The target was an M24 family metallopeptidase from Rhodobacterales, possibly a single domain of the full protein. Its binding site combined an exposed β-strand with the faces of two nearby helices.

Target sequence: MTITQDDELQGLSVIGRIVANTVHAMSRALEPGITTQELDEIGRALLDAAGAVSAPEATYDFPGATCISVNEEIAHGIPGARVIKAGDLVNIDVSASKDGFFADTGATFQVPPVK

Starting minibinder, 94 residues: SDLPEMLEEHFSVSKDKKKGKYADMDFEYYLSKANKKYKIAGKHKAKKMSPKTLKRLKKALDKLKKEGVKVELKESKEGISINLDFDPKDFFNQ

The two are predicted to dock like this:
């Protein structure tokens, strides 16, 4: 049986939807008082539920399932004890794989309330 | 509103980190091909989420329910089962 190009599109579509949905759901957990570690734990639960594996963690032992950068943090923010506050700019970057297909998505969110 | 405002975004897909036919698929084309509902369904494994983090997850899932996403969350001693059914096109096209 020959693997077709439709299988490639399906695999890319599946993992792409998984990471997009994960960023979306994580953004709904953004509120003052959540730590970046707590937010990352939510991201991990969502990836696990979808059968996807964190690419930074699997590829280079990144100490988190997701990259979460707050305000002045430029990239590859490591989830930890930092407490997110109202008005913070938070970048959520989710990179994951499933069945050999990789996707990477991220977005920056401003945490309400904003004055 | 109480929801965070999305200010920036990026998206990419690839196969085995090698370039394939769709390796540099642009976001708009991807959305046109990925416009099927897809469930996040399964079980978060063994390690229990702290009560505080679980409460935050439930709050986030409730917000998704209010947005029209079908959400199921089941807790058991084996772990947490999550089932989400929504179209990411509805999120990224806002």
């Amino acid at each position: 049986m020959t693997i077709t190009q439709d299988d490639e599109l399906q695999g890319l579509s599946v993992i792409g939807r998984i990471v997009a949905n994960t960023v979306h759901a994580m953004s709904r957990a953004l509120e003052p008082g959540i730590t970046t570690q707590e937010l990352d734990e939510i991201g991990r639960a969502l990836l696990d539920a979808a059968g996807a594996v964190s690419a930074p963690e699997a590829t280079y032992d990144f100490p988190g399932a997701t990259c979460i950068s707050v305000n002045e943090e430029i990239a590859h923010g490591i989830p930890g004890a930092r407490v997110i506050k109202a008005g913070d700019l938070v970048n959520i970057d989710v990179s994951a794989s499933k069945d050999g297909f990789f996707a990477d998505t991220g977005a920056t969110f401003q945490v309400p309330p904003v004055k | 509103s109480d929801l965070p405002e999305m200010l920036e975004e990026h998206f990419s897909v690839s196969k085995d980190k090698k370039k394939g036919k769709y390796a540099d698929m642009d976001f708009e084309y991807y959305l046109s091909k990925a416009n099927k509902k897809y469930k996040i369904a399964g079980k978060h494994k063994a390690k229990k989420m702290s009560p505080k983090t679980l409460k935050r997850l439930k709050k986030a899932l409730d917000k998704l329910k209010k947005e029209g996403v079908k959400v199921e969350l089941k807790e058991s001693k084996e772990g947490i089962s999550i089932n989400l059914d929504f179209d990411p096109k509805d999120f990224f096209n806002q």

The binder's first strand paired with the target's backbone from Gly100 to Gln110, while its second helix lay across target residues including Arg28, Glu31 and Glu38. All structures and binding effects here were predicted, not measured, and could be mistaken. A script made each candidate by editing the best design so far, which also served as the comparison.

The first candidate, M6L, changed a first-strand methionine that rested against target Ala107 and Phe109. It was predicted to be neutral and was not kept. Leucine reached the same two residues, suggesting that either hydrophobic side chain could cover this patch.

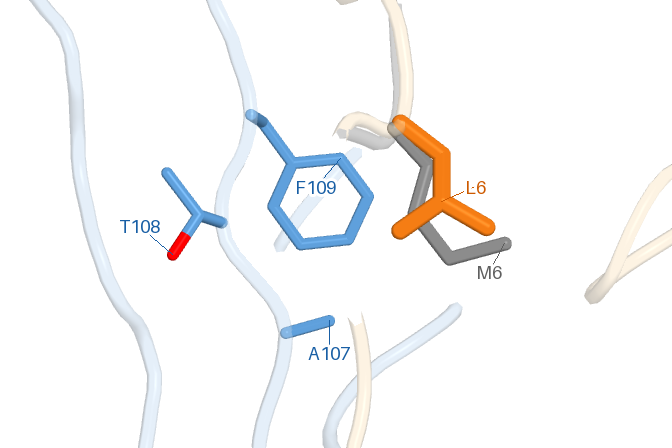
M6L is shown with the old side chain in gray, the new one in orange, and target Ala107, Thr108 and Phe109 in blue. The close-ups each come from a single predicted structure, whose polar contacts are dashed; the text counts only contacts that most of the models share.

K15Q replaced a lysine at the end of that strand, where it touched target Glu8 and Phe101. By the model, binding was about as likely as before, so lysine stayed. Glutamine held on to Phe101 but not Glu8, which implied that a positive charge near this glutamate was dispensable.

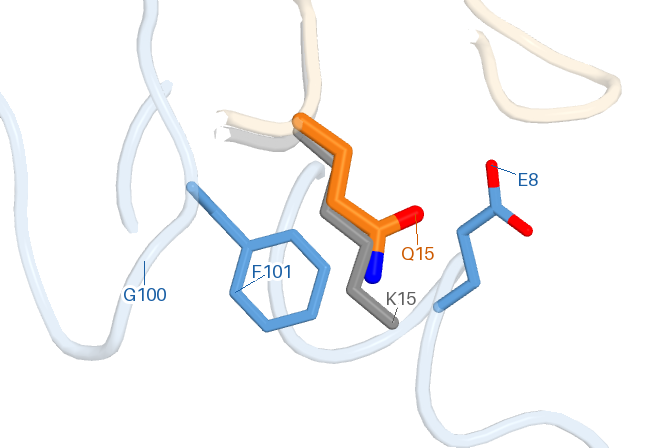
K15Q is shown with target Glu8, Gly100 and Phe101.

G20Q+K63A altered a loop glycine that grazed target Glu8 and a second-helix lysine that lay against target Arg28 and hydrogen-bonded to its backbone. The pair was computed to be unfavorable and was dropped. Binder Gln20 found no stable partner, Ala63 touched Arg28 without the hydrogen bond, and binder Tyr22 lost its packing against target Glu8 and Leu9. Either the missing bond or a loop deprived of glycine's flexibility could have been responsible.

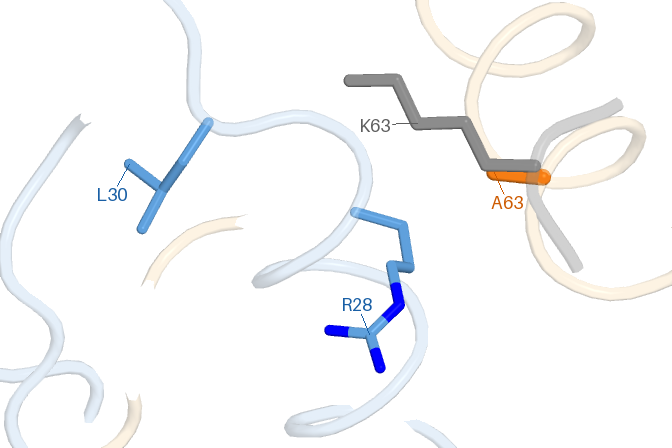
K63A is shown with target Arg28 and Leu30.

K37E+F86W involved two binder loops. Lys37 had no lasting target contact, whereas Phe86 sat against target Asn21 and His24 and made a backbone hydrogen bond to Arg17. The predicted effect was neutral, and neither edit was retained. Tryptophan preserved the packing, though not the bond, so the position appeared to have room for a larger ring.

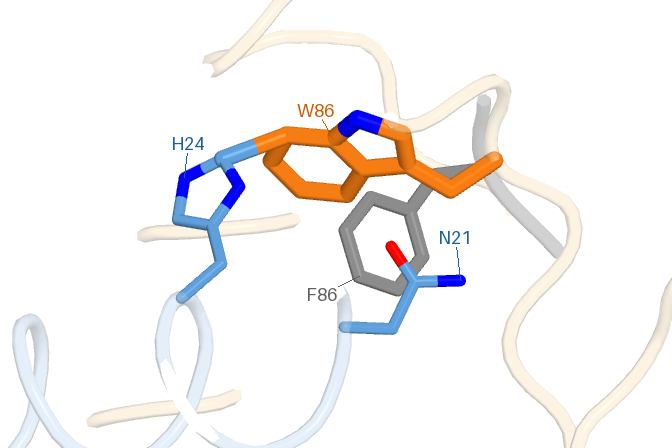
F86W is shown with target Asn21 and His24.

In K59Q+F92L, the original second-helix lysine formed a salt bridge with target Glu31, and the third-helix phenylalanine touched target Ala20. The candidate was computed to be no more or less favorable and was set aside. Gln59 only brushed Glu31, and Leu92 made no consistent contact. Neither original interaction seemed essential, perhaps in part because binder Arg56 also paired with Glu31.

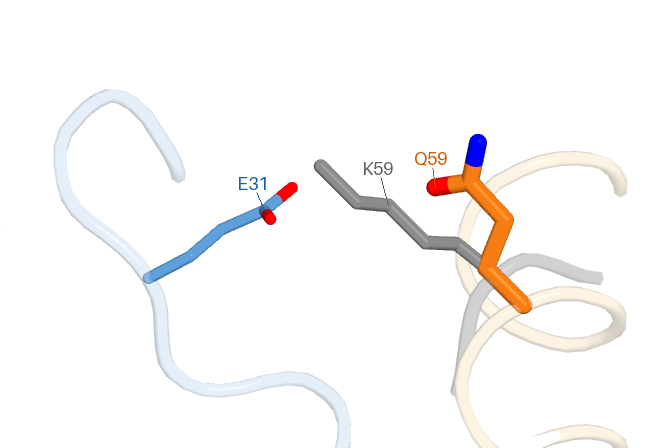
K59Q is shown with target Glu31.

A60W changed a second-helix alanine that sat against target Arg28 and Ala29. It was predicted to be strongly deleterious and was discarded. The model could not place this binder reliably, leaving no new contacts to interpret. Most likely, the helix approached the target too closely here to accommodate tryptophan's two rings.

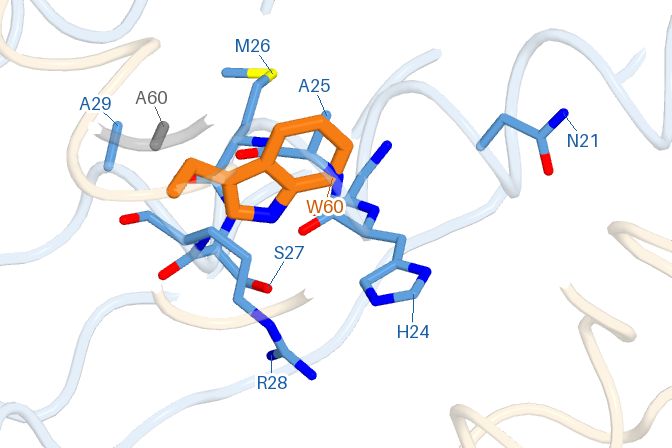
A60W is overlaid on the earlier design's pose, with target residues including His24, Ala25, Arg28 and Ala29.

E78D shortened an acidic loop residue that had no regular contact with the target. This candidate was more likely to bind, by the model, and became the best design so far. Asp78 had no steady partner on the target either, so the contacts did not explain the gain. The edit was carried forward.

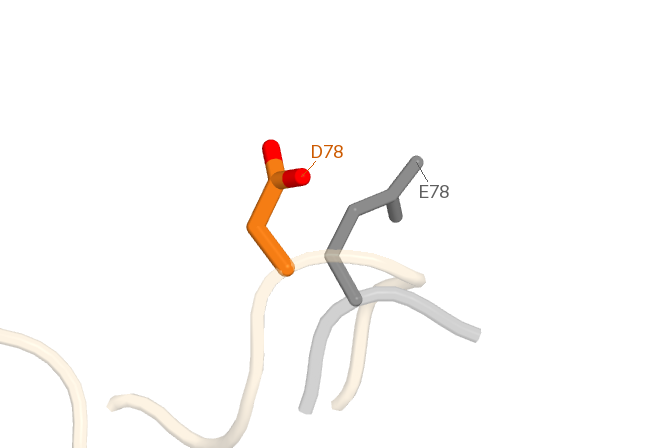
E78D is shown with no target residue near enough to draw.

E9Y+S12K edited the first strand, where Glu9 touched target Ala107 and Ser12 paired its backbone with target Asp104. The combination was predicted to be beneficial, and both edits joined E78D in the best design so far.

Tyr9 and Lys12 kept those same contacts. Elsewhere, binder Glu67 regained a hydrogen bond to target His24, while binder Tyr30 and Lys33 lost contact with target Leu12 and Leu9, respectively. Tyrosine generally suits β-strands, and lysine may have complemented the negative charge of Asp104, although no salt bridge appeared. Neither edit could be credited alone.

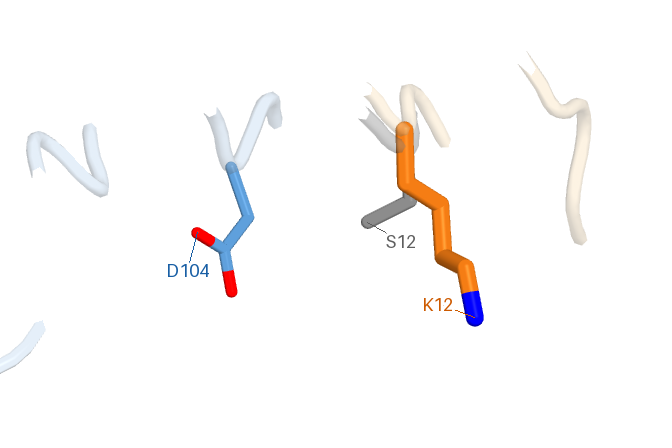
S12K is shown with target Asp104.

N35D put a negative charge on a loop residue that had no settled target contact. Its computed effect was neutral, and it was not adopted. The aspartate only skimmed target Ser13, probably too lightly to matter.

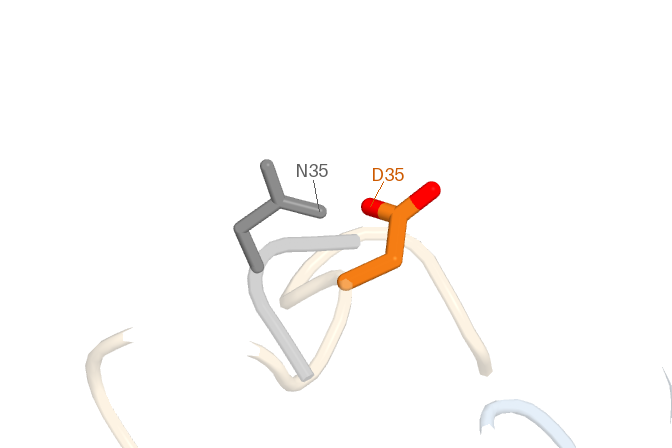
N35D is shown with no target residue within drawing distance.

S14E+N35D combined that loop edit with a change to first-strand Ser14, whose backbone paired with target Phe102. Predicted binding was essentially unchanged, and the best design so far stood. Glu14 kept the pairing, as a bond between backbones can survive a change of side chain. Asp35 now made backbone hydrogen bonds to target Ser13 and Arg17, but binder Phe86 lost its bond to Arg17, so gains and losses may have offset each other.

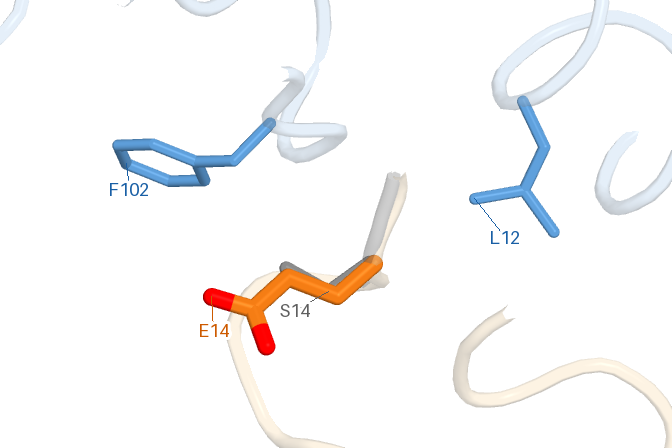
S14E is shown with target Leu12 and Phe102.

K45Y replaced a loop lysine in glancing contact with target Asp48 and Ala49. The candidate was less likely to bind, by the model, and was rejected. Tyrosine made equally faint contact, while binder Ile40 lost its packing against target Ile18 and several contacts formed elsewhere. Removing a positive charge near Asp48 may have mattered, but the contacts offered no clear explanation.

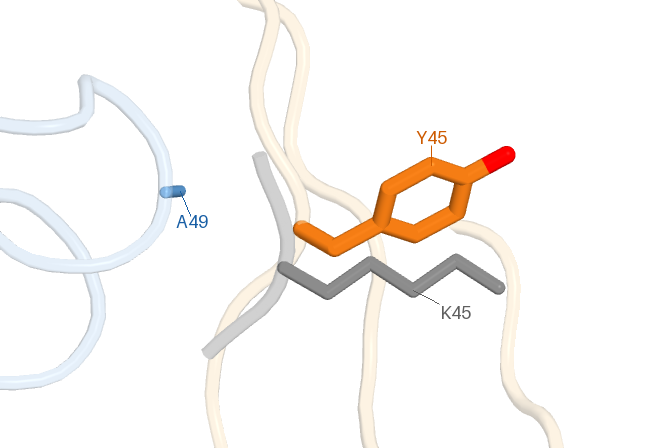
K45Y is shown with target Ala49.

L3M+L84E changed two leucines: one in the N-terminal loop against target Arg28, the other in the third strand against target Asn21. Together they were computed to be unfavorable and went no further. Both replacements kept those contacts, and Glu84 added a backbone hydrogen bond to Asn21. Partly burying a charge may have cost more than the bond returned, although a contribution from Met3 could not be excluded.

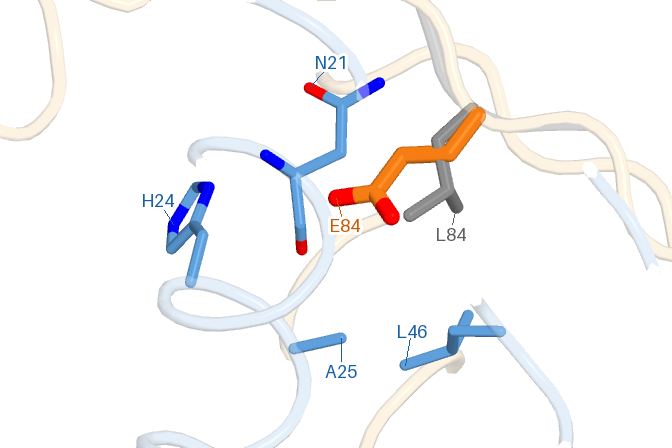
L84E is shown with target Asn21, His24, Ala25 and Leu46.

F92P substituted the third-helix phenylalanine that touched target Ala20. The edit was predicted to be deleterious and was not kept. Pro92 had no stable contact, and binder Pro88 lost its hold on target Arg17 and Ala20. Leucine at position 92 had also lost the Ala20 contact in a neutral candidate, so the likelier cause was proline distorting the helix.

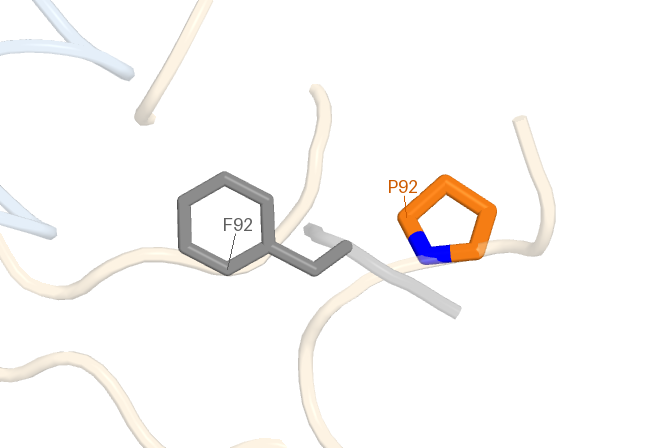
F92P is shown with the old binder overlaid on the new pose and no target residue near enough to draw.

E5R+M6V altered the start of the first strand, where Glu5 paired its backbone with target Gln110 and Met6 covered target Ala107 and Phe109. By the model, binding became less likely, so both edits were dropped. Arg5 maintained the pairing, but Val6 reached only Phe109. Since leucine had covered both residues without penalty, valine may have been too short, though the charge reversal at position 5 could also have contributed.

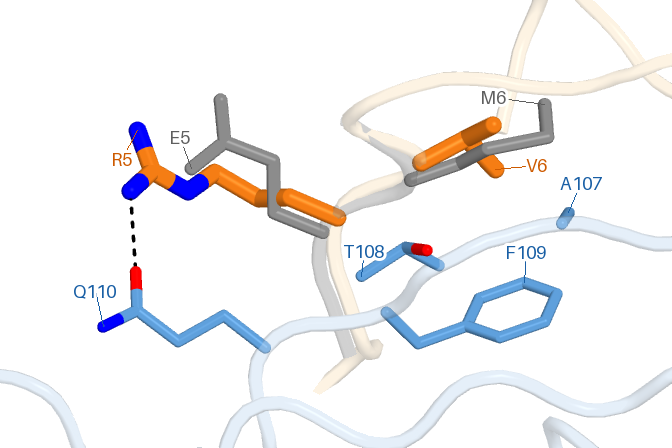
E5R+M6V is shown with target Ala107, Thr108, Phe109 and Gln110.

L7A+E8D changed two first-strand residues that both formed backbone hydrogen bonds with target Thr108. Binder Glu8 also lay against that threonine and bonded to it through its side chain. The candidate was computed to be highly unfavorable and was discarded. Ala7 kept its backbone bond, but Asp8 lost its hydrogen bonds and only grazed target Gly106, Ala107 and Thr108. Aspartate is shorter than glutamate and a poor strand former, which plausibly loosened the pairing, although alanine may have weakened the strand too.

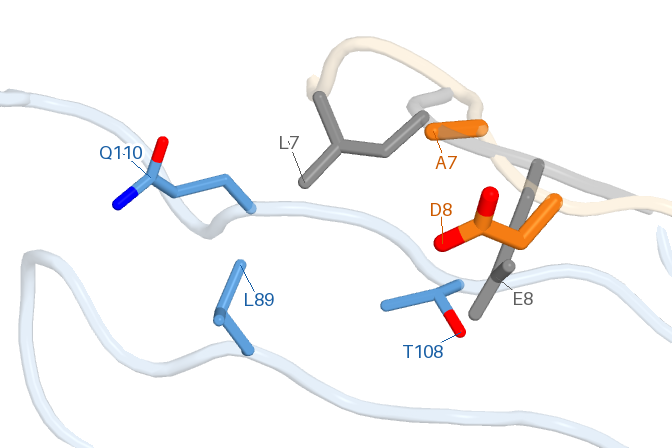
L7A+E8D is shown with target Leu89, Thr108 and Gln110.

H10P+K12F fell in the middle of the same strand. His10 nestled against target Asp104, Thr105 and Gly106, hydrogen-bonding to each, while Lys12 paired with the backbone of Asp104. The edits were predicted to be deleterious and were left behind. Phe12 kept its pairing, but Pro10 made only faint contact, and binder Glu8 lost its backbone bond to target Thr108. Proline lacks the amide hydrogen used in strand pairing, making it the likelier culprit, though the loss of lysine was not tested separately.

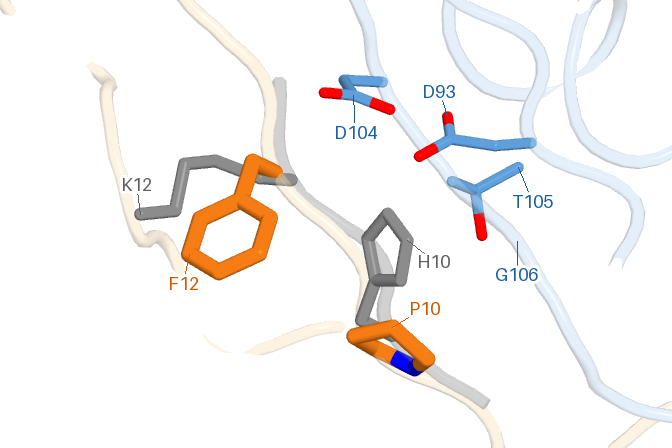
H10P+K12F is shown with target Asp93, Asp104, Thr105 and Gly106.

V13W enlarged a first-strand valine that fitted against target Leu12 and Ala103. The computed effect was unfavorable, so valine stayed. Tryptophan touched Leu12 but no longer Ala103, suggesting that its ring was too bulky for the space valine occupied.

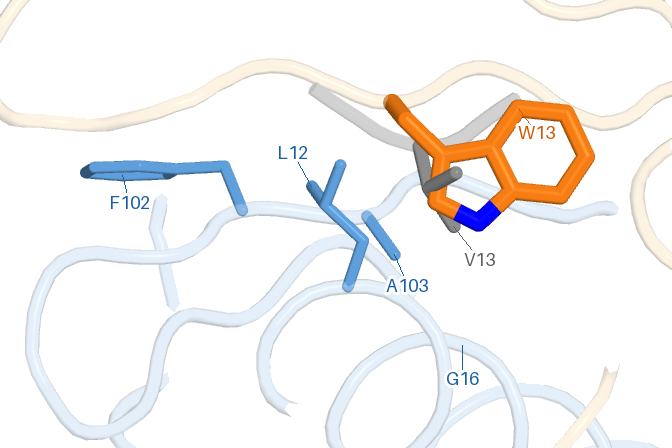
V13W is shown with target Leu12, Gly16, Phe102 and Ala103.

F11R+F91T replaced two aromatic residues. First-strand Phe11 lay against target Gly16 and Thr105, and third-helix Phe91 against target Val23, His24 and Phe109. This candidate was less likely to bind, by the model, and was not adopted. Neither new residue held a steady contact, the binder shifted on the target, and its Leu3 and Pro4 lost packing contacts. Polar side chains probably could not replace the rings on these largely nonpolar surfaces, though the two effects could not be separated.

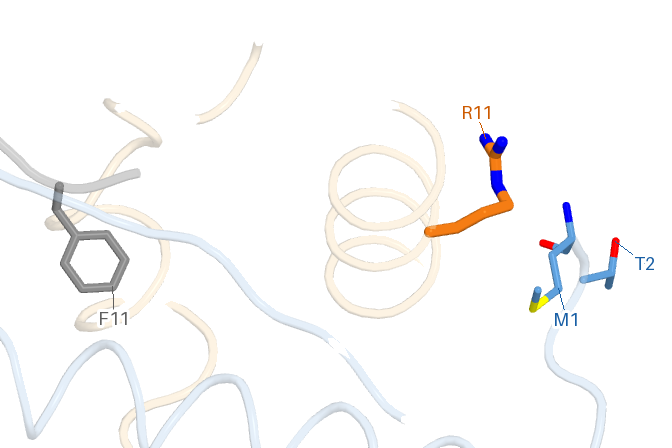
F11R is shown with the old binder overlaid on the new pose, alongside target Met1 and Thr2.

The best design overall was the one carrying E9Y+S12K+E78D. By the model, it was far more likely to bind than the starting design, and its interface was predicted with confidence.

Final sequence: SDLPEMLEYHFKVSKDKKKGKYADMDFEYYLSKANKKYKIAGKHKAKKMSPKTLKRLKKALDKLKKEGVKVELKESKDGISINLDFDPKDFFNQ

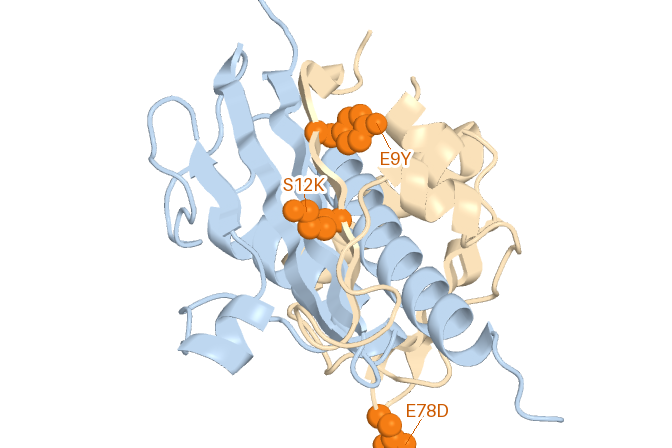
The final complex is shown with the target in pale blue, the binder in pale orange, and the side chains changed by E9Y+S12K+E78D as orange spheres.

For this target, the predictions favored an unbroken binder strand paired along target Gly100 to Gln110. At its center, binder Glu8 bonded to target Thr108, and binder His10 engaged target Asp104 through Gly106. Nonpolar side chains of suitable size accompanied the pairing: methionine or leucine at binder position 6, phenylalanine at 11 and a compact valine at 13. Binder Tyr9 and Lys12 were favored as a pair, and Asp78 for reasons the contacts did not reveal.

Against the target's helices, the favored design kept a small alanine at binder position 60, leucine at 84 and phenylalanine at 91, with Lys63 reaching the backbone of target Arg28. Binder Lys52, Arg56 and Glu67 supplied complementary charges, though they were never varied, while positions 14, 15, 35, 59 and 86 tolerated the substitutions tried. The predictions argued against bulky rings at 13 and 60, tyrosine at 45 and proline at 92. With less certainty, because the edits came in pairs, they also argued against shortening the side chains at 6 to 8, placing proline in the pairing strand, and putting polar or charged residues at 11, 84 and 91.